# Minibinder variants against wheat alpha-amylase inhibitor 0.28

The starting design was a helical minibinder of 73 residues, set against alpha-amylase inhibitor 0.28 from Triticum aestivum. All structures and outcomes here were computed, and none was tested by experiment.

Target sequence: SGPWSWCNPATGYKVSALTGCRAMVKLQCVGSQVPEAVLRDCCQQLADINNEWCRCGDLSSMLRSVYQELGVREGKEVLPGCRKEVMKLTAASVPEVCKVPIPNPSGDRAGVCYGDWAAYPDV

Starting binder: LSLKEFVRRYFKDPKEQKKSLKYAEELERMIKQSGGSMDELYRMAFRYAKRKGNFELFLAAIRYLQGIERARR

The predicted pose of the binder on its target:
Amino acid sequence: SGPWSWCNPATGYKVSALTGCRAMVKLQCVGSQVPEAVLRDCCQQLADINNEWCRCGDLSSMLRSVYQELGVREGKEVLPGCRKEVMKLTAASVPEVCKVPIPNPSGDRAGVCYGDWAAYPDV
Amino acid sequence: LSLKEFVRRYFKDPKEQKKSLKYAEELERMIKQSGGSMDELYRMAFRYAKRKGNFELFLAAIRYLQGIERARR
Repeated sequence: SGPWSWCNPATGYKVSALTGCRAMVKLQCVGSQVPEAVLRDCCQQLADINNEWCRCGDLSSMLRSVYQELGVREGKEVLPGCRKEVMKLTAASVPEVCKVPIPNPSGDRAGVCYGDWAAYPDV
Repeated sequence: LSLKEFVRRYFKDPKEQKKSLKYAEELERMIKQSGGSMDELYRMAFRYAKRKGNFELFLAAIRYLQGIERARR
């Protein structure tokens, strides 16, 4: 019933793979330099999600798929030298880093994914 | 390696670099004064970047903190 219900794959919404962002968060997390082309691809792919309400959801889905690919269900390290918290916080910052708008229902200055999945330490 | 050095490496645009360097000194002081876990330090940097609206600084801070993390091991 809310705008985020339109972003649910069960309603037929096609979640963006965000392959550039996927590469970016993995590289950033292990301490590797992120090539400019990778960041550019991430930002473009995020901007290509026409429904702004779906951008953070798609980032969350991308992040969960990274965890599934790596086989990590527990523990704090998802790759050698890469804390799960770092990957999560990096993904949450992507909209602001890319200057790609997301909805701001609270009106605060956060240009980052608002919500429980990435920005809060307990998720 | 100081947080300012990571900022210089991360930003090529002098205007963006100057803005981020301004905040880097304060954030580095906050990090060095903290006795927190690595997760707490990463969250500190994230919240600071959010307050200042400067997430390029957060990306640079990740590099800095990864160096601290390796030194602690």

Helices 3 and 4 formed most of the binding face. Binder Phe46, Phe55, Phe58, Leu59 and Ile62 covered a largely nonpolar patch that included target Met24, Val86, Leu89, Val97 and Val112. Binder Tyr10, Arg63 and Gln66 hydrogen-bonded to target Gln28. Salt bridges joined binder Asp39 and Glu69 to target Arg83, and binder Arg43 and Arg73 to target Glu85 and Glu77, respectively. Each mutant was made from the best design so far, the incumbent, and compared with it.

1. Arginine 43 to lysine with arginine 63 to asparagine ranked level with the start, which remained the incumbent. Lysine preserved the salt bridge to target Glu85. The shorter Asn63 traded hydrogen bonds with target Gln28 and Ser32 for one to the Gly31 backbone.

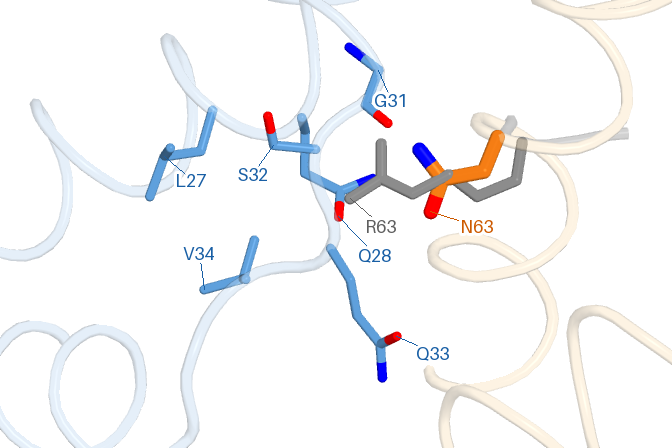
Arginine 63 to asparagine near target Gln28, Gly31 and Ser32, with the old side chain gray, the new one orange and target residues blue. Only one of the repeated predictions is pictured each time, with dashes for its possible hydrogen bonds; the text follows the consensus of the predictions, so the two can differ.

2. Arginine 9 to glutamine with glutamate 56 to arginine ranked better and became the incumbent. Position 9 had no steady target contact before or after, and position 56 only grazed target Val97 and a neighbor. Direct contacts explained little, though removing an acid near target Glu36 and Glu96 may have eased repulsion.

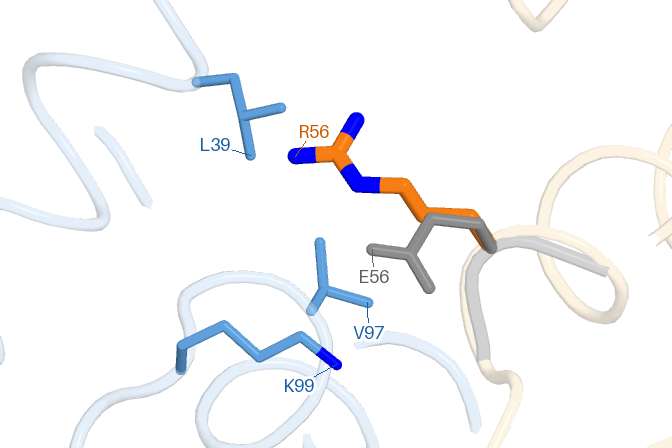
Glutamate 56 to arginine beside target Leu39, Val97 and Lys99.

3. Changing tyrosine 10 to arginine and leucine 59 to phenylalanine left the ranking unmoved, and neither was kept. Position 10 lost its hydrogen bond to target Gln28. Binder Phe59 still lay against target Gln28 and Val97, though no longer Met24, suggesting room for a larger nonpolar group.

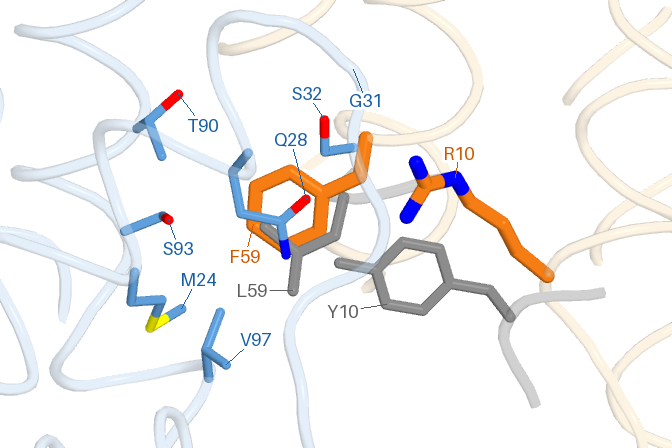
Leucine 59 to phenylalanine and tyrosine 10 to arginine around target Met24, Gln28 and Val97.

4. The mutant carrying arginine 43 to leucine and asparagine 54 to lysine scored below the incumbent. Leucine could not form the salt bridge to target Glu85, while position 54 only brushed target Glu96 either way. The lost charge was a plausible cause, but was not isolated.

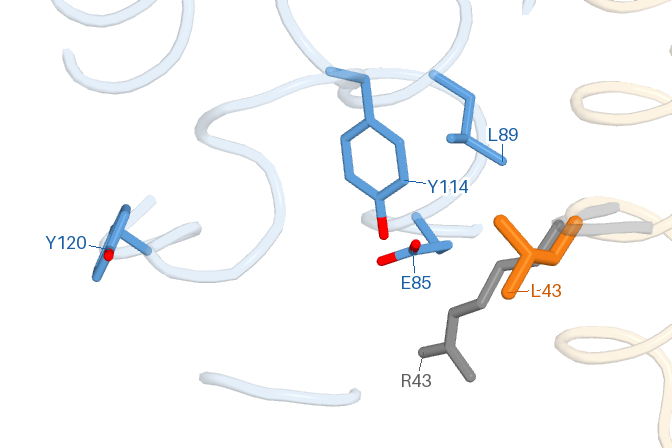
Arginine 43 to leucine near target Glu85, Leu89 and Tyr114.

5. Aspartate 39 to histidine, phenylalanine 55 to histidine and arginine 56 to leucine together scored about even and were set aside. Binder His39 exchanged a salt bridge with target Arg83 for a hydrogen bond to Glu85. Binder His55 retained the old ring's contacts and added a hydrogen bond to target Ser93. Position 56 stayed peripheral and apparently did not require a positive charge.

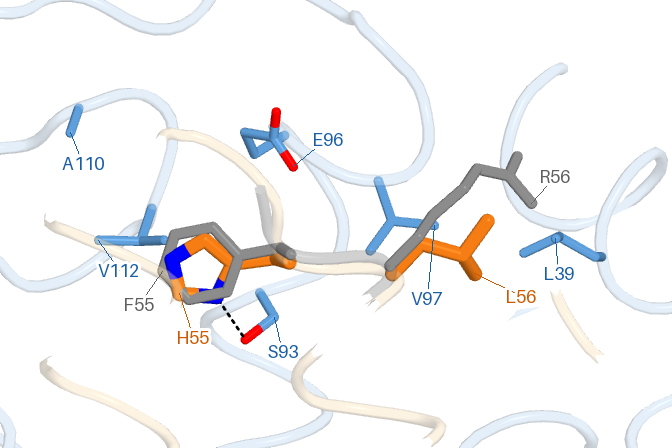
Phenylalanine 55 to histidine and arginine 56 to leucine beside target Ser93, Glu96 and Val97.

6. Combining tyrosine 10 to leucine, lysine 50 to valine and arginine 56 to aspartate was expected to reduce affinity. Position 10 lost its hydrogen bond to target Gln28, and the short valine scarcely reached target Ala110. An acid also returned to position 56, so any of the three could have contributed.

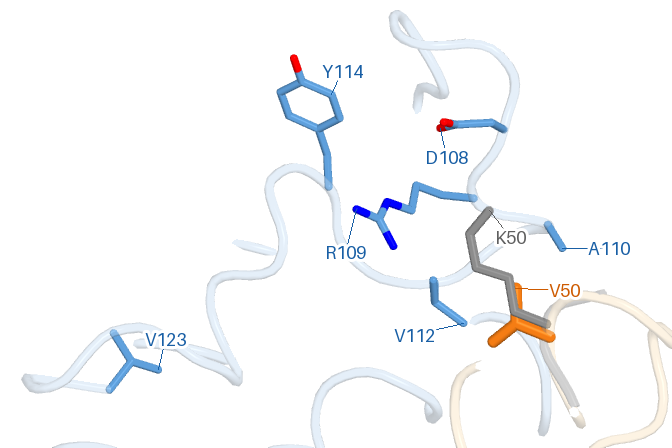
Lysine 50 to valine near target Arg109, Ala110 and Val112.

7. Phenylalanine 46 to valine with isoleucine 62 to phenylalanine ranked far worse. The mutant could not be placed reliably on the target, leaving its contacts unknown. Previously, binder Phe46 had covered target Leu89, Ala92 and Val112, and binder Ile62 had met target Gln28 and Val86. Shrinking one central side chain while enlarging another probably spoiled the fit.

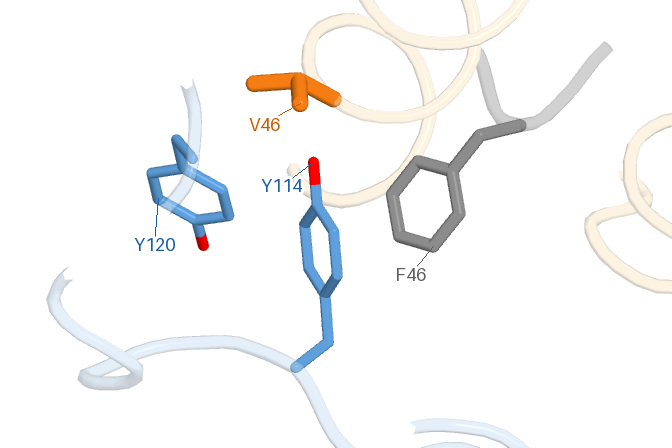
Phenylalanine 46 to valine, with the old binder overlaid on the new pose, near target Tyr114 and Tyr120.

8. With tyrosine 10 to arginine, methionine 44 to glutamate and phenylalanine 55 to methionine, the design ranked worse. Position 10 again gave up its bond to target Gln28, and position 55 shifted from target Val112 to Val97. Position 44 had no steady target contact, but a charge there might have disturbed helix 3, whose Met38, Tyr42 and Phe46 all lost contacts.

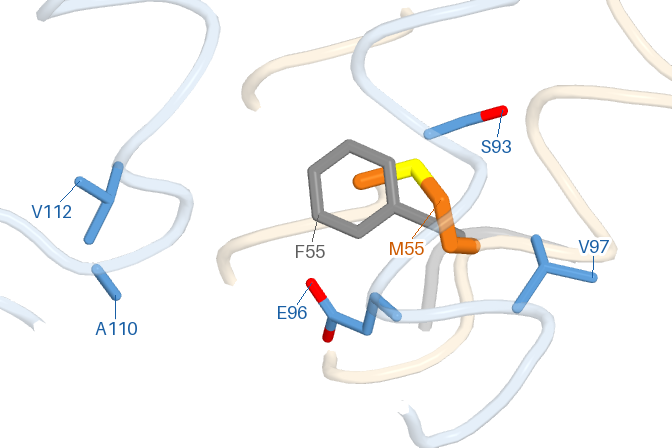
Phenylalanine 55 to methionine among target Ser93, Glu96, Val97 and Val112.

9. Tyrosine 10 to glycine plus lysine 50 to tyrosine roughly tied with the incumbent and was not retained. Glycine made no lasting target contact. The new ring at position 50 lay along target Asp108, Arg109 and Ala110 and hydrogen-bonded to that loop's backbone, without a net gain for the pair.

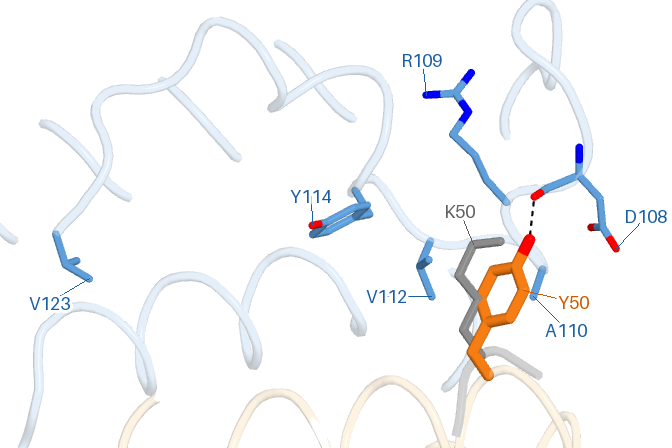
Lysine 50 to tyrosine beside target Asp108, Arg109 and Ala110.

10. Phenylalanine 55 to methionine, alone, was expected to enhance affinity and was carried forward. The flexible side chain stayed against target Ser93 and Glu96 and reached Val97 instead of Val112, perhaps fitting that helix better than a rigid ring. Binder Lys50 also gained a salt bridge to target Glu96. This pointed to the other changes in mutant 8, most likely binder Glu44, since Arg10 had been tolerated in mutant 3.

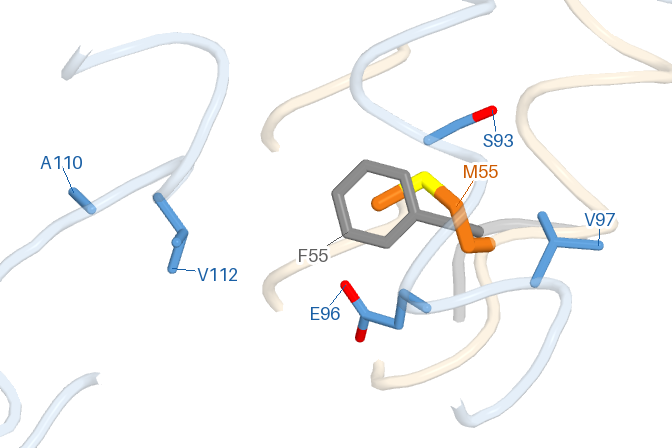
Phenylalanine 55 to methionine near target Ser93, Glu96, Val97 and Val112.

11. Aspartate 39 to glutamine with isoleucine 62 to asparagine scored below the new incumbent. Glutamine lost the salt bridge to target Arg83, and asparagine largely withdrew from target Val86. A polar amide probably suited that nonpolar surface poorly.

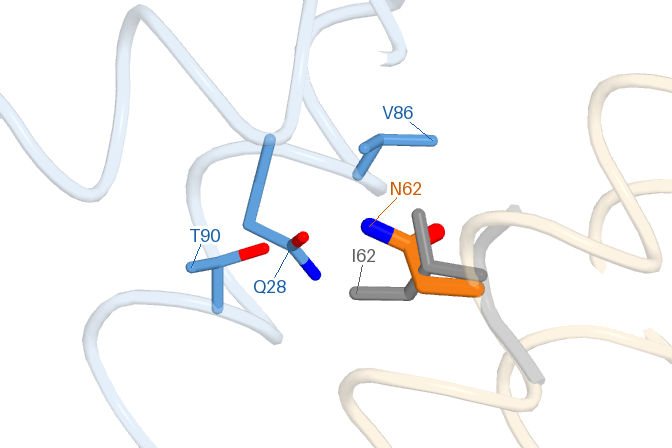
Isoleucine 62 to asparagine facing target Gln28, Val86 and Thr90.

12. Tyrosine 10 to histidine, isoleucine 62 to valine and arginine 73 to tyrosine made no clear difference, so the incumbent stood. Histidine kept contact with target Gln33, and binder Tyr73 replaced the salt bridge to target Glu77 with a hydrogen bond. Valine, like asparagine, only skimmed target Val86, suggesting that nonpolar character mattered more than close contact at position 62.

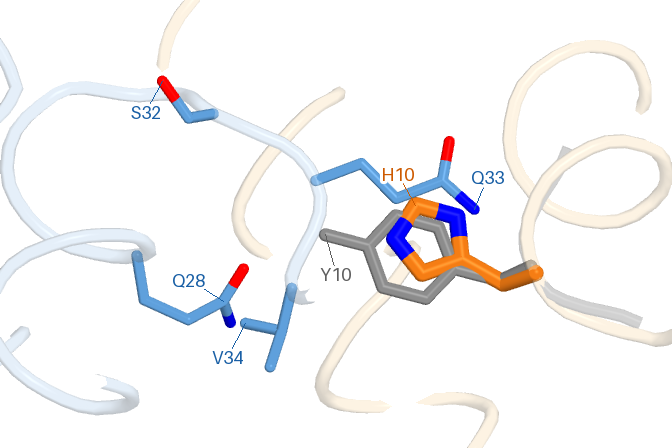
Tyrosine 10 to histidine near target Gln28 and Gln33.

13. The combination of glutamine 9 to glutamate, tyrosine 10 to isoleucine and aspartate 39 to glutamine ranked about the same and was dropped. Helix 1 lost hydrogen bonds to target Gln28 and Gln33, and position 39 lost its bridge to target Arg83. Tolerance of binder Gln39 here made Asn62 the likelier liability in mutant 11.

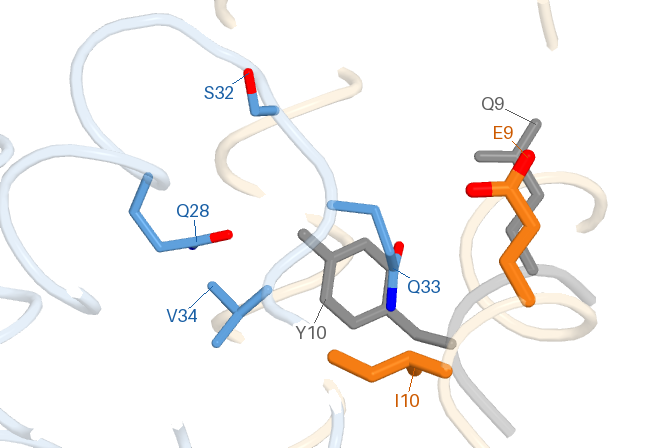
Tyrosine 10 to isoleucine and glutamine 9 to glutamate beside target Gln28 and Gln33.

14. Tyrosine 23 to glutamine, leucine 57 to phenylalanine and glutamate 69 to aspartate scored slightly above the incumbent, and all three were kept. The shorter acid held the salt bridge to target Arg83 and settled against Gly81, although binder Asp39 lost its own bridge. Positions 23 and 57 had no steady target contact but could have acted through the fold, so the small gain had no clear source.

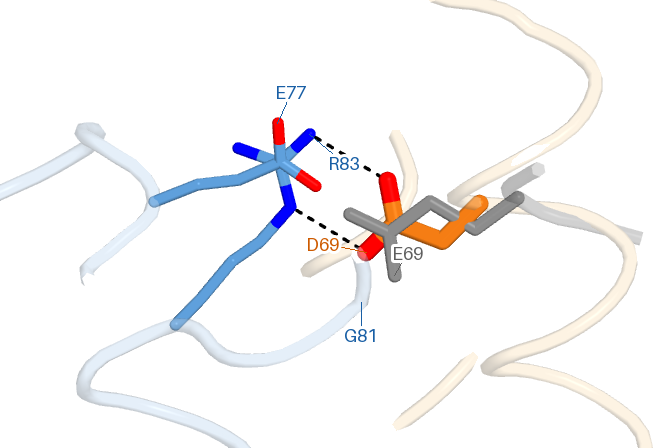
Glutamate 69 to aspartate among target Glu77, Gly81 and Arg83.

15. Methionine 38 to phenylalanine, alanine 45 to leucine and aspartate 69 to glutamate together ranked far worse. Binder Phe38 hardly reached target Arg83, where methionine had rested, and position 45 remained off the interface. Glutamate kept the bridge to target Arg83 and had served in earlier incumbents, so added bulk in helix 3 seemed the likelier cause.

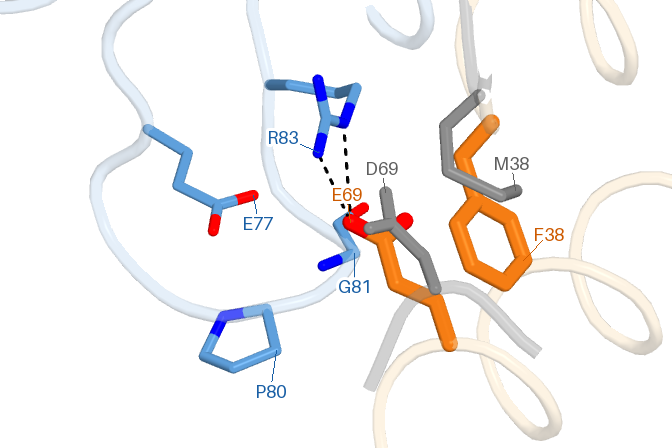
Aspartate 69 to glutamate and methionine 38 to phenylalanine around target Pro80, Gly81 and Arg83.

16. Arginine 56 to lysine scored on a par with the incumbent and was not adopted. Arginine had by then formed a salt bridge to target Glu36, whereas lysine merely grazed target Val97. That bridge appeared dispensable.

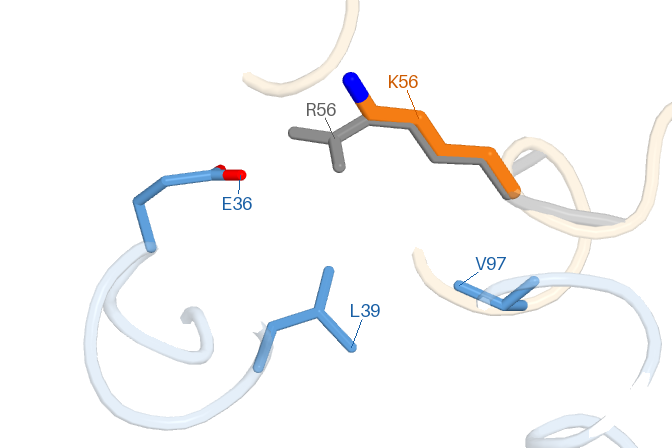
Arginine 56 to lysine near target Glu36, Leu39 and Val97.

17. Changing aspartate 39 to arginine, lysine 50 to glutamine and arginine 70 to asparagine was expected to reduce affinity. Glutamine stayed against target Ala110 but lost the salt bridge to Glu96. Asparagine traded contact with target Pro80 for a hydrogen bond to the Gly81 backbone. Binder Arg39 still touched target Glu85 but brought positive charge near Arg83. Any of these shifts in charge might have been responsible.

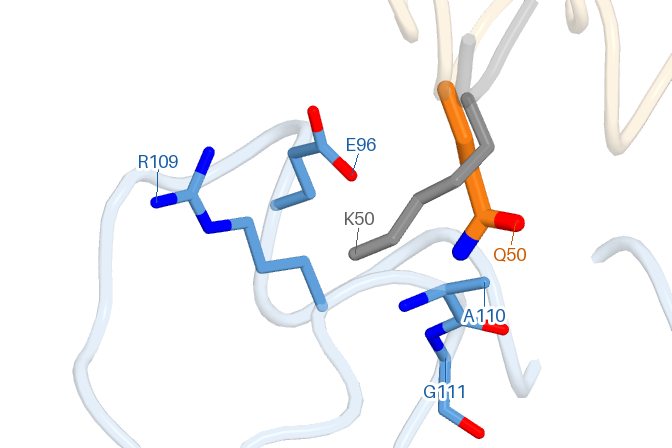
Lysine 50 to glutamine beside target Glu96, Ala110 and Gly111.

18. Glutamine 9 to lysine with isoleucine 62 to leucine ranked level, leaving the incumbent in place. The backbone hydrogen bond between position 9 and target Gln33 survived. Leucine rested on target Val86, which isoleucine by then only brushed, consistent with a site accepting several aliphatic shapes.

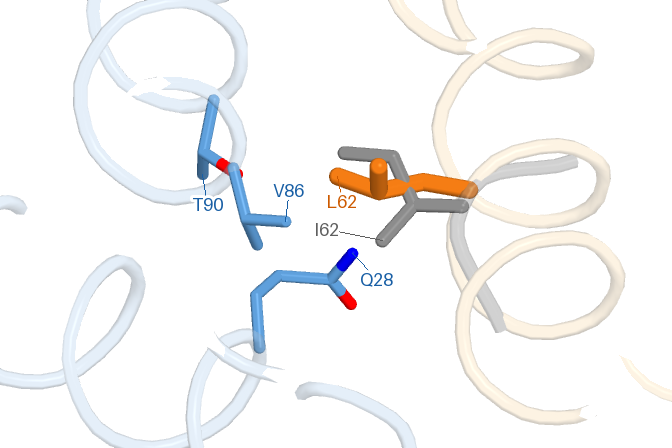
Isoleucine 62 to leucine facing target Gln28, Val86 and Thr90.

19. Tyrosine 10 to glutamate left the ranking essentially unchanged and was not kept. The hydrogen bond to target Gln28 disappeared and contact with Gln33 faded. As a single change, it gave the clearest sign that this tyrosine contributed little.

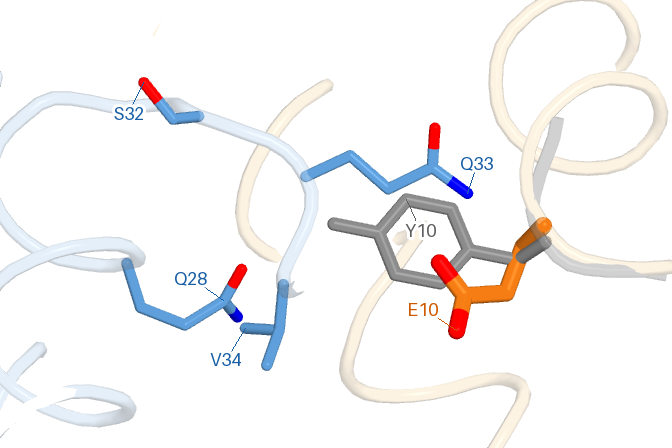
Tyrosine 10 to glutamate near target Gln28 and Gln33.

The best design overall was mutant 14, which ranked far better than the start and had a confidently predicted interface. It differed from the starting binder by Gln9, Gln23, Met55, Arg56, Phe57 and Asp69.

Final binder: LSLKEFVRQYFKDPKEQKKSLKQAEELERMIKQSGGSMDELYRMAFRYAKRKGNMRFFLAAIRYLQGIDRARR

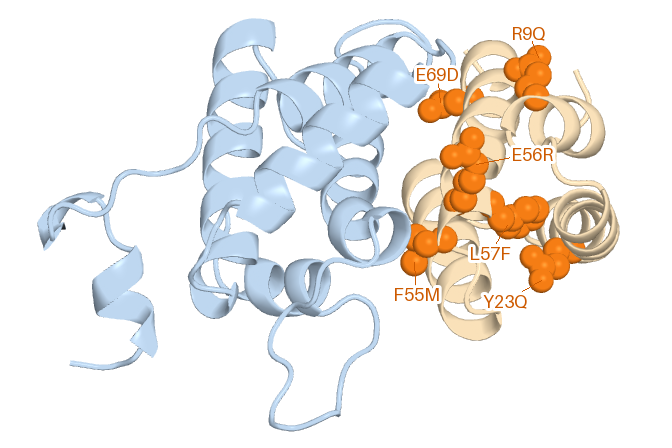
The final complex, with the target pale blue, the binder pale orange and side chains that differ from the start as orange spheres.

Against this target, the predictions favored a nonpolar center of binder Phe46, Met55, Phe58 and Leu59 over target Met24, Leu89, Ala92, Ser93 and Val97. Methionine at 55 was the only gain isolated by a single change. Position 62 accepted isoleucine, valine or leucine. Around this center, the favored designs paired positive side chains at 43 and 50 with target Glu85 and Glu96, although tyrosine was tolerated at 50 before that bridge formed. They also set an acid at 69 against target Arg83, and binder Gln66 against the target backbone. Binder positions 9 and 10 were permissive.

The predictions argued against an acid at 44 or 56, an uncharged residue at 43, a polar residue at 62, added bulk at 38 and 45 together, and a small residue at 46 paired with an aromatic at 62. Each of these cautions was inferred from mutants carrying several changes.